# Fitting a Minibinder to an SLH Domain-Containing Protein

An arginine stood out on this target, its charged side chain lying among the leucines and tyrosines of a largely helical surface. The target was an SLH domain-containing protein from Bacillota, or possibly one domain of it, and our binder was a 71-residue miniprotein. All the structures and binding effects we will discuss were computed, and none was measured.

Target sequence: MTREQMAVLLYRYAGYQMADTIDRAPLDSFPDSSKVSDWAYEAMSWAVAQGILTGSANGTVIMLNPTGSATRAELATVLMRYQER

Starting binder: MEEIYERLLKYASKFPPDDPYVKFGIEFMKFLVELFEDILSPEDPLYETAEEIMEEFFEAFMDIFERIKNQ

Folding the sequences together gives this model.
């Protein structure tokens, strides 16, 4: 699955649990924020604000990489962050 | 979808049932079954990838559960 799909699924799960889904981080500072799909933008903004999704390093620049594939290790890490918050 | 959820339940039975991560894995996979079988419409961007998504979460939860066992 892509990183933005991962964020959407966690966001929908948070709503299902009646947890906090209101928090938002500005994504404009990420060079690739325009690559986030319209249907995933809200979820990505929430996941960044919650500290669940961290940027992906590309040299000295941190990228969202929304259409990049989530690795199994990354997915496990993100799920553990979700549970720990 | 339900087959993958049942596989997780069987795997999870090897771990403490009161563990927060075990509970999380079971509840999250149950949510995915309900989302994909009962809620998701054909227009949803996730609709055509649902089974692949279920498998990927199942594998991730297996990794999480094994980390607990090794602590």
């Amino acid at each position: 699955m892509t990183r933005e799909q991962m964020a959407v699924l966690l966001y929908r799960y948070a709503g299902y649990q009646m947890a906090d889904t209101i928090d938002r981080a500005p994504l404009d500072s990420f060079p690739d924020s325009s690559k986030v799909s319209d249907w995933a933008y809200e979820a990505m903004s929430w996941a960044v604000a919650q500290g669940i999704l961290t940027g992906s390093a590309n040299g000295t620049v941190i990228m969202l990489n929304p259409t990049g594939s989530a690795t199994r290790a990354e997915l496990a890490t993100v799920l553990m962050r979700y549970q720990e918050r | 979808m339900e087959e993958i959820y049942e596989r997780l339940l069987k795997y999870a039975s090897k771990f403490p049932p009161d563990d927060p991560y075990v509970k999380f894995g079971i509840e999250f996979m149950k949510f995915l079954v309900e989302l994909f079988e009962d809620i998701l419409s054909p227009e949803d961007p996730l609709y055509e990838t649902a089974e692949e998504i279920m498998e990927e979460f199942f594998e991730a939860f297996m990794d999480i559960f094994e980390r607990i066992k090794n602590q």

At the outset, the binder's second helix laid aromatic rings against the target's Tyr13 and its surroundings. Its third helix ran from the target's Met1 to Met80, and the connecting loop formed a salt bridge with that arginine, Arg12. A script chose the substitutions, and each variant was compared with the baseline, the best design so far.

## Ala36, Pro56 and Leu60

Alanine in place of Phe36, proline in place of Glu56 and leucine in place of Ala60 were together predicted to diminish binding. Leu60 reached more of the target, but Ala36 lost hold of target Leu9, and Pro56 gave up a hydrogen bond to the backbone of target Met1. Proline may also have strained the third helix. We kept the baseline.

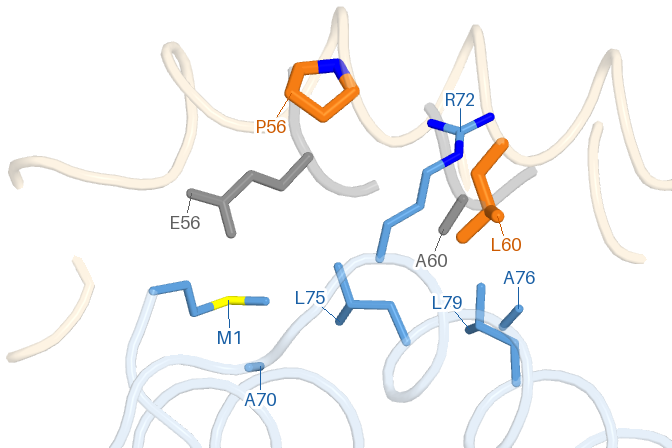
Leucine in place of Ala60 and proline in place of Glu56 near target Met1, Arg72 and Leu75, with old side chains gray, new ones orange and target residues blue. Throughout, dashed lines are the polar contacts of just the one model drawn; a bond that most other predictions lack is treated as absent in the text.

## Trp31

Tryptophan in place of Phe31, on its own, was predicted to diminish binding sharply. The original ring, on the second helix, had rested against target Arg12, Tyr13 and Tyr16. The variant yielded no reliable bound structure, so its contacts could not tell us why, and it was dropped.

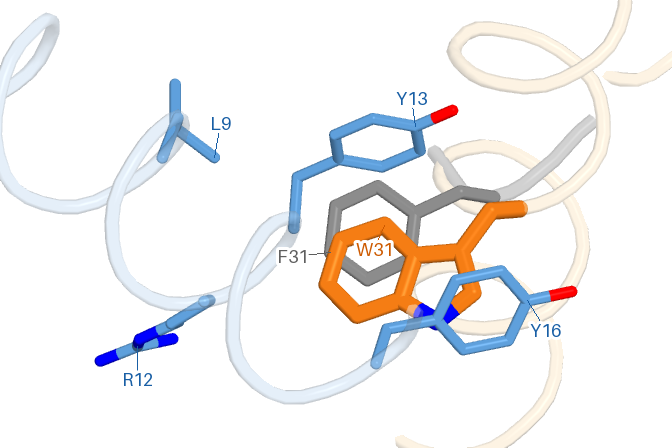
Tryptophan in place of Phe31, overlaid on the earlier design's pose beside target Arg12, Tyr13 and Tyr16.

## Trp27, Lys60 and Met64

With tryptophan in place of Glu27, lysine in place of Ala60 and methionine in place of Ile64, predicted binding fell steeply. This variant could not be placed with confidence either, and was discarded. Glu27 had only grazed target Tyr13, while Ala60 and Ile64 had covered target Leu75, Ala76, Leu79 and Met80. Lysine's charge may have suited that nonpolar patch poorly.

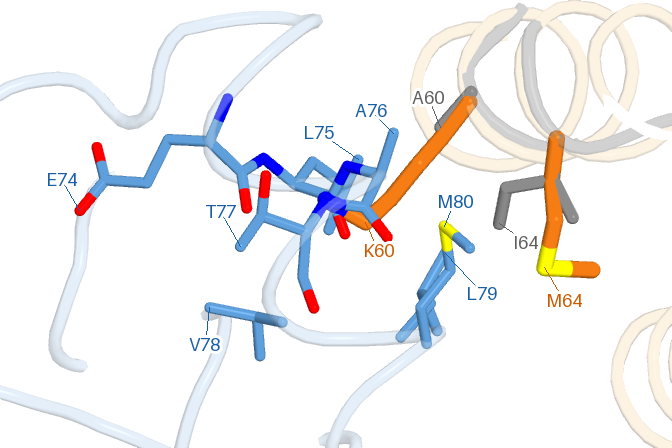
Lysine in place of Ala60 and methionine in place of Ile64, overlaid on the earlier pose near target Leu75, Ala76, Leu79 and Met80.

## Leu31

Leucine in place of Phe31 was predicted to diminish binding greatly. It still met target Tyr13 and Tyr16 but no longer reached Arg12. The binder's loop suffered too: Asp44 lost its salt bridge to target Arg12, and Pro45 left target Trp39. Perhaps a flat ring had helped position the arginine. Phenylalanine stayed.

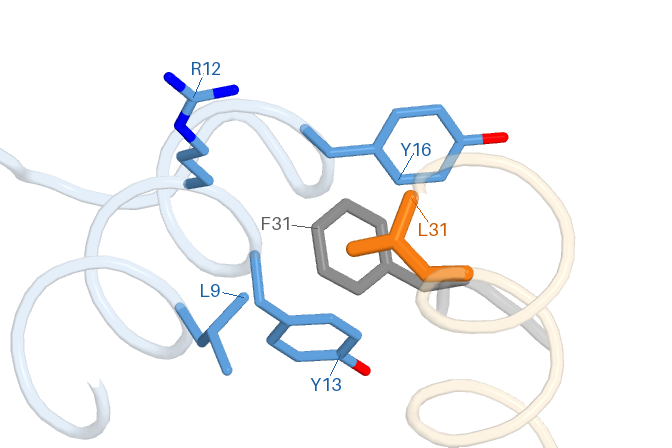
Leucine in place of Phe31 beside target Arg12, Tyr13 and Tyr16.

## Tyr35, Leu54 and Ile57

Tyrosine in place of Leu35, leucine in place of Met54 and isoleucine in place of Phe57 left predicted binding about level. Tyr35 leaned on target Arg12, which leucine had only brushed, and position 54 stayed clear of the target. Ile57 kept target Met1 and Leu75 but lost Leu9 and Leu79, although binder Phe28 now reached the latter. Gains and losses may have cancelled, and the baseline stood.

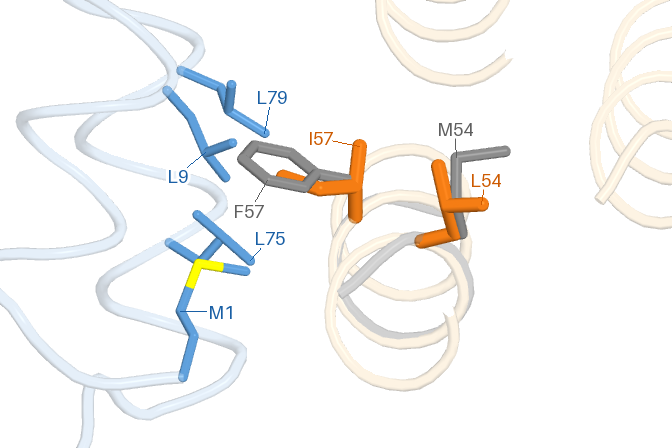
Isoleucine in place of Phe57 and leucine in place of Met54, with target Met1, Leu9, Leu75 and Leu79.

## Gln62

Glutamine in place of Met62 made no appreciable difference to predicted binding. Both side chains merely skimmed target Arg72 from the third helix, suggesting that little depended on this position. We retained methionine.

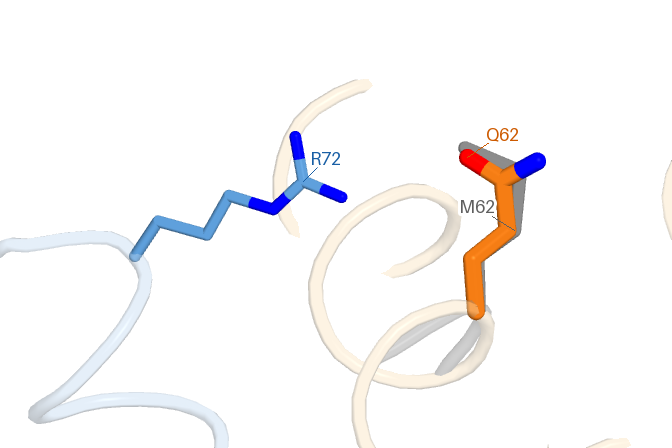
Glutamine in place of Met62 near target Arg72.

## Asp49

Aspartate in place of Thr49 was predicted to boost binding. Threonine, on the third helix, had hardly met target Gln5, whereas aspartate formed a hydrogen bond with it. A carboxylate is a good acceptor for glutamine's amide, which probably explained the gain, though binder Phe28 also picked up target Leu79. This became the baseline.

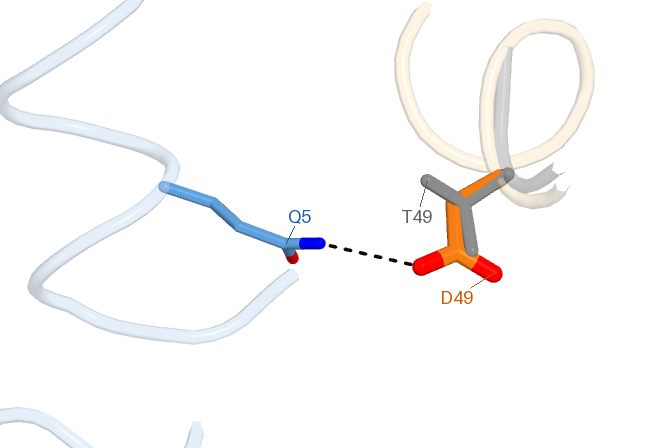
Aspartate in place of Thr49 beside target Gln5.

## Phe21, Lys56 and Val61

Phenylalanine in place of Tyr21, lysine in place of Glu56 and valine in place of Phe61 were predicted to diminish binding severely. Without the hydroxyl, position 21 lost its hydrogen bond to target Glu84, and it also left Gln83. Lys56 still touched target Met1 but no longer bonded to its backbone, and little Val61 scarcely reached target Leu79. Any of these losses could have mattered, and we kept none of the substitutions.

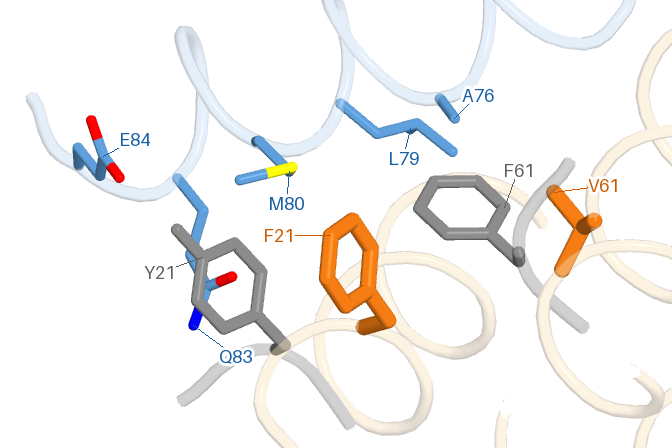
Phenylalanine in place of Tyr21 and valine in place of Phe61 near target Leu79, Met80, Gln83 and Glu84.

## Met24, Pro46 and His57

Next came methionine in place of Phe24, proline in place of Leu46 and histidine in place of Phe57, which were predicted to diminish binding. Met24 lost target Tyr13, and the more polar His57 lost target Leu9 and Leu79. In the loop, Pro46 gained a backbone hydrogen bond to target Gln5 and contact with Trp39, but left Leu9, while binder Asp49 lost its own bond to Gln5. Thinner nonpolar coverage was a plausible cause. The baseline held.

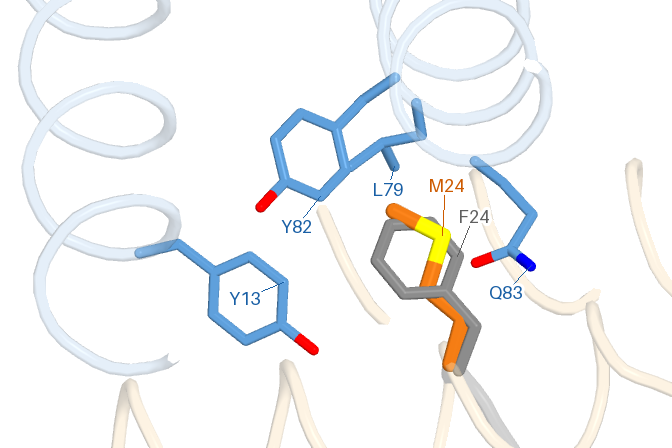
Methionine in place of Phe24 among target Tyr13, Leu79, Tyr82 and Gln83.

## Trp31, Tyr38 and Leu67

Tryptophan in place of Phe31, tyrosine in place of Asp38 and leucine in place of Arg67 were jointly predicted to boost binding. The larger ring kept target Arg12, Tyr13 and Tyr16 and extended to Leu9, which binder Phe36 largely relinquished. Position 38 made no lasting contact, and Leu67 touched target Met80 more lightly than arginine had.

Recall that this same tryptophan had fared very badly alone. Its value apparently depended on its companions or on the Asp49 now present, though the contacts did not reveal how. All three substitutions entered the baseline.

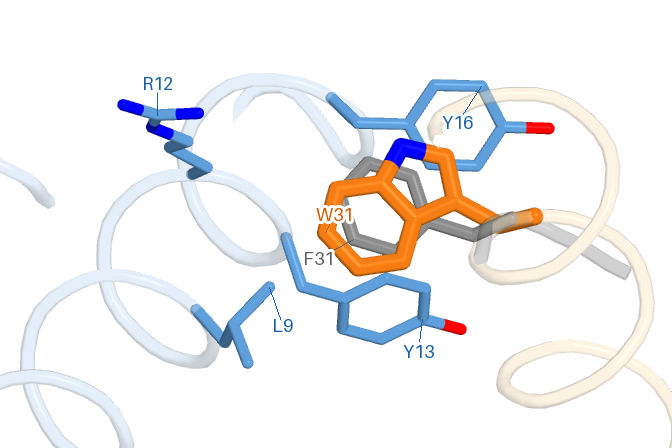
Tryptophan in place of Phe31 with target Leu9, Arg12, Tyr13 and Tyr16.

## Asn35, Trp57 and Phe60

For asparagine in place of Leu35, tryptophan in place of Phe57 and phenylalanine in place of Ala60, the prediction was greatly diminished binding. Asn35 made no stable contact, Trp57 lost target Leu79, and Phe60 spread onto target Arg72 and Leu79. Farther off, binder Tyr21 lost its hydrogen bond to target Glu84. The added bulk may have shifted the binder, and we set the variant aside.

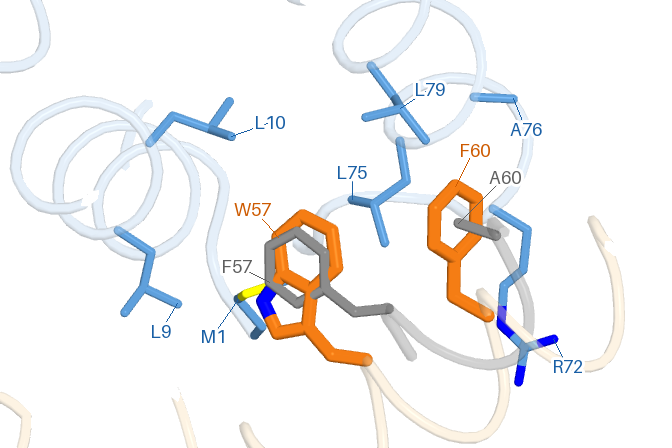
Tryptophan in place of Phe57 and phenylalanine in place of Ala60 near target Met1, Arg72, Leu75 and Leu79.

## Met36, Ile57 and Val68

Predicted binding hardly moved with methionine in place of Phe36, isoleucine in place of Phe57 and valine in place of Ile68. Position 36 still only brushed target Leu9, and position 68 remained outside the interface. Ile57 held target Met1, Leu9 and Leu75, while binder Phe28 again took over Leu79, perhaps compensating for the smaller side chain. The baseline was unchanged.

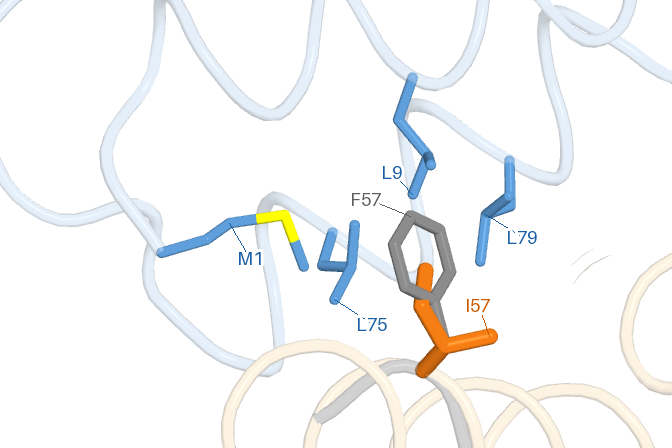
Isoleucine in place of Phe57 among target Met1, Leu9, Leu75 and Leu79.

## Met55, Ile57 and Val64

Methionine in place of Glu55, isoleucine in place of Phe57 and valine in place of Ile64 were predicted to diminish binding drastically. No trustworthy complex emerged, and the variant was dropped. Glu55 had made no steady contact, and Ile57 had been tolerated in other combinations. Shrinking positions 57 and 64 together, both previously against target Leu79, may have been too much.

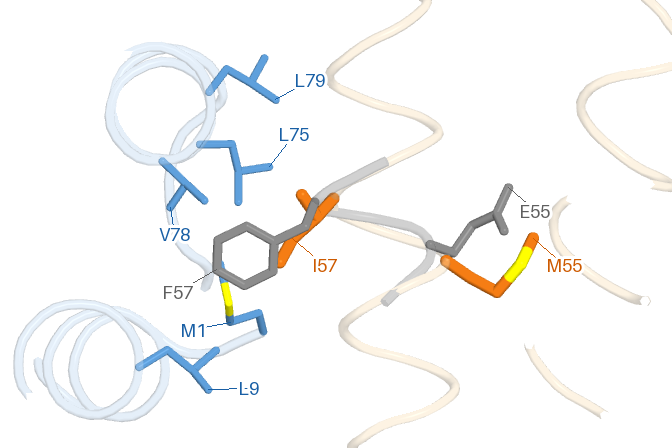
Isoleucine in place of Phe57 and methionine in place of Glu55, with target Met1, Leu9, Leu75 and Leu79.

## Gln53

Glutamine in place of Ile53 was predicted to diminish binding by a wide margin. From the third helix, isoleucine had nestled against target Met1 and Leu9, whereas glutamine only grazed Met1. Binder Trp31 and Leu46 also lost target Leu9, and Pro45 lost target Trp39. A polar amide apparently unsettled this whole hydrophobic cluster, so isoleucine stayed.

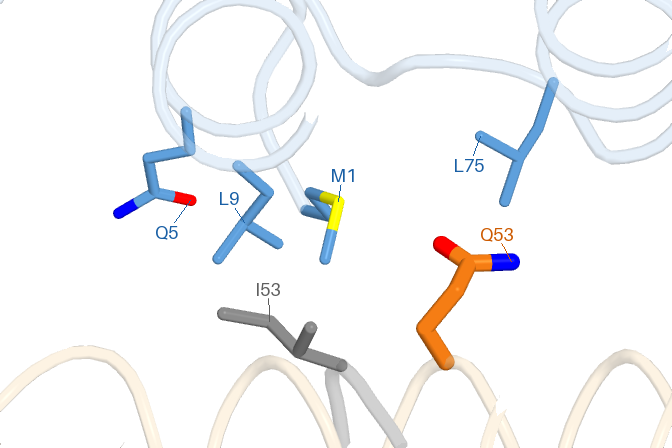
Glutamine in place of Ile53 near target Met1, Gln5 and Leu9.

## Asp16, Arg27 and His35

The combination of aspartate in place of Pro16, arginine in place of Glu27 and histidine in place of Leu35 was predicted to boost binding. Position 16 stayed away from the target, and position 27 still only skimmed target Tyr13. His35 formed a hydrogen bond with target Arg12, something leucine's side chain cannot do, and binder Leu32 and Phe36 closed onto target Leu9. Histidine offered the most visible explanation, but was never tested alone. We carried all three forward.

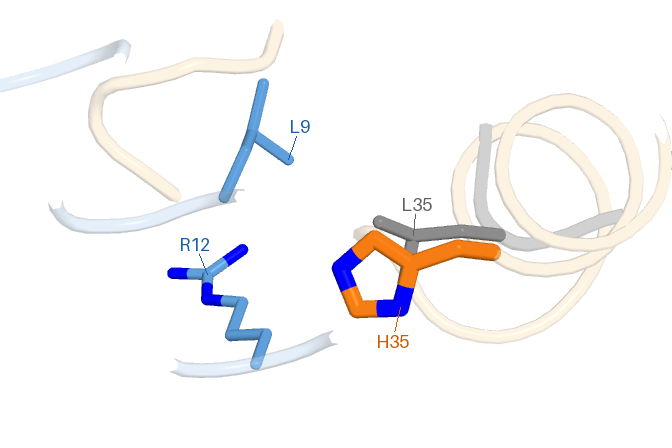
Histidine in place of Leu35 beside target Leu9 and Arg12.

## Pro57

Proline in place of Phe57 was predicted to diminish binding heavily. Position 57 lost target Leu9 and Leu79, and binder His35 lost its bond to target Arg12. Isoleucine had once shed the same leucines at no net cost, so the likelier problem was proline's disruption of backbone hydrogen bonding in mid-helix. We kept phenylalanine.

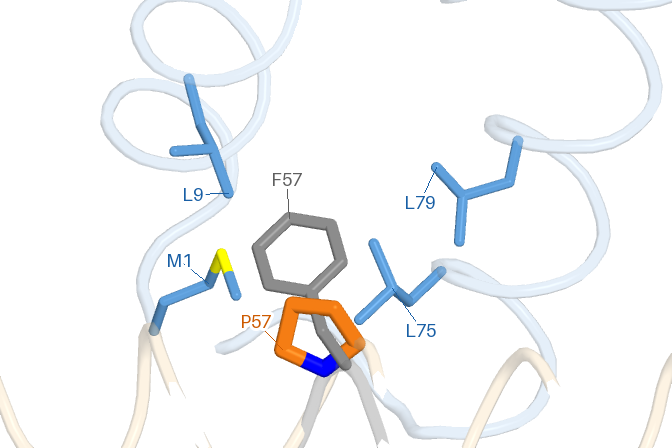
Proline in place of Phe57 with target Met1, Leu9, Leu75 and Leu79.

## Phe21, Tyr35 and Val64

Phenylalanine in place of Tyr21, tyrosine in place of His35 and valine in place of Ile64 were predicted to diminish binding. Tyr35 preserved the hydrogen bond to target Arg12. Phe21, however, gained target Leu79 but lost the bond to Glu84, while the shorter Val64 lost target Leu79. Those losses probably outweighed the gains, and the baseline remained.

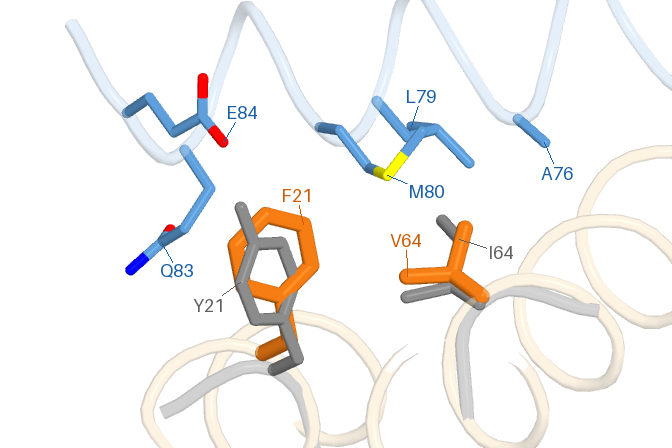
Phenylalanine in place of Tyr21 and valine in place of Ile64 near target Ala76, Leu79, Met80 and Glu84.

## What this target wanted

The best design carried Asp16, Arg27, Trp31, His35, Tyr38, Asp49 and Leu67. It was predicted to bind far better than the starting design, with a confidently modelled interface.

Final binder: MEEIYERLLKYASKFDPDDPYVKFGIRFMKWLVEHFEYILSPEDPLYEDAEEIMEEFFEAFMDIFELIKNQ

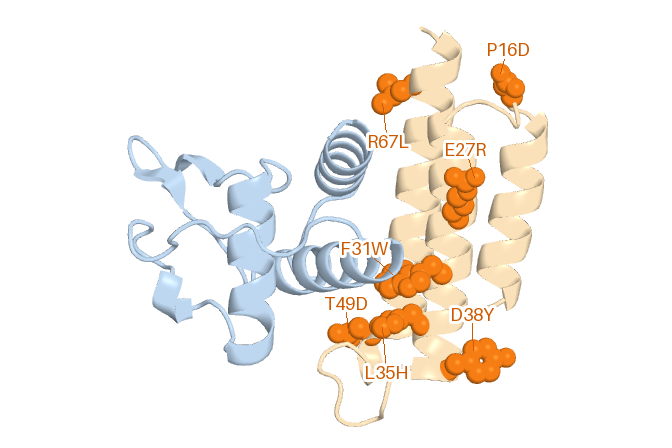
The final complex, with the target pale blue, the binder pale orange and the side chains that differ from the start as orange spheres.

The predictions favored a hydrophobic center, with binder Phe24, Phe28, Ile53, Phe57, Phe61 and Ile64 covering the surface around target Leu9, Tyr13 and Leu79. Position 31 did best with an aromatic ring, although tryptophan depended on context, and position 57 tolerated isoleucine in some combinations.

Around that center, they favored polar partners: binder Tyr21 for target Glu84, His35 and Asp44 for Arg12, Asp49 for Gln5, Glu56 for the Met1 backbone and Asp63 for Arg72. Asp44 and Asp63 were never varied.

The clearest things to avoid were leucine at binder position 31, glutamine at 53 and proline at 57. Enlarging Ala60, replacing Ile64 or removing the hydroxyl of Tyr21 also accompanied weaker predicted binding each time, though always alongside other substitutions.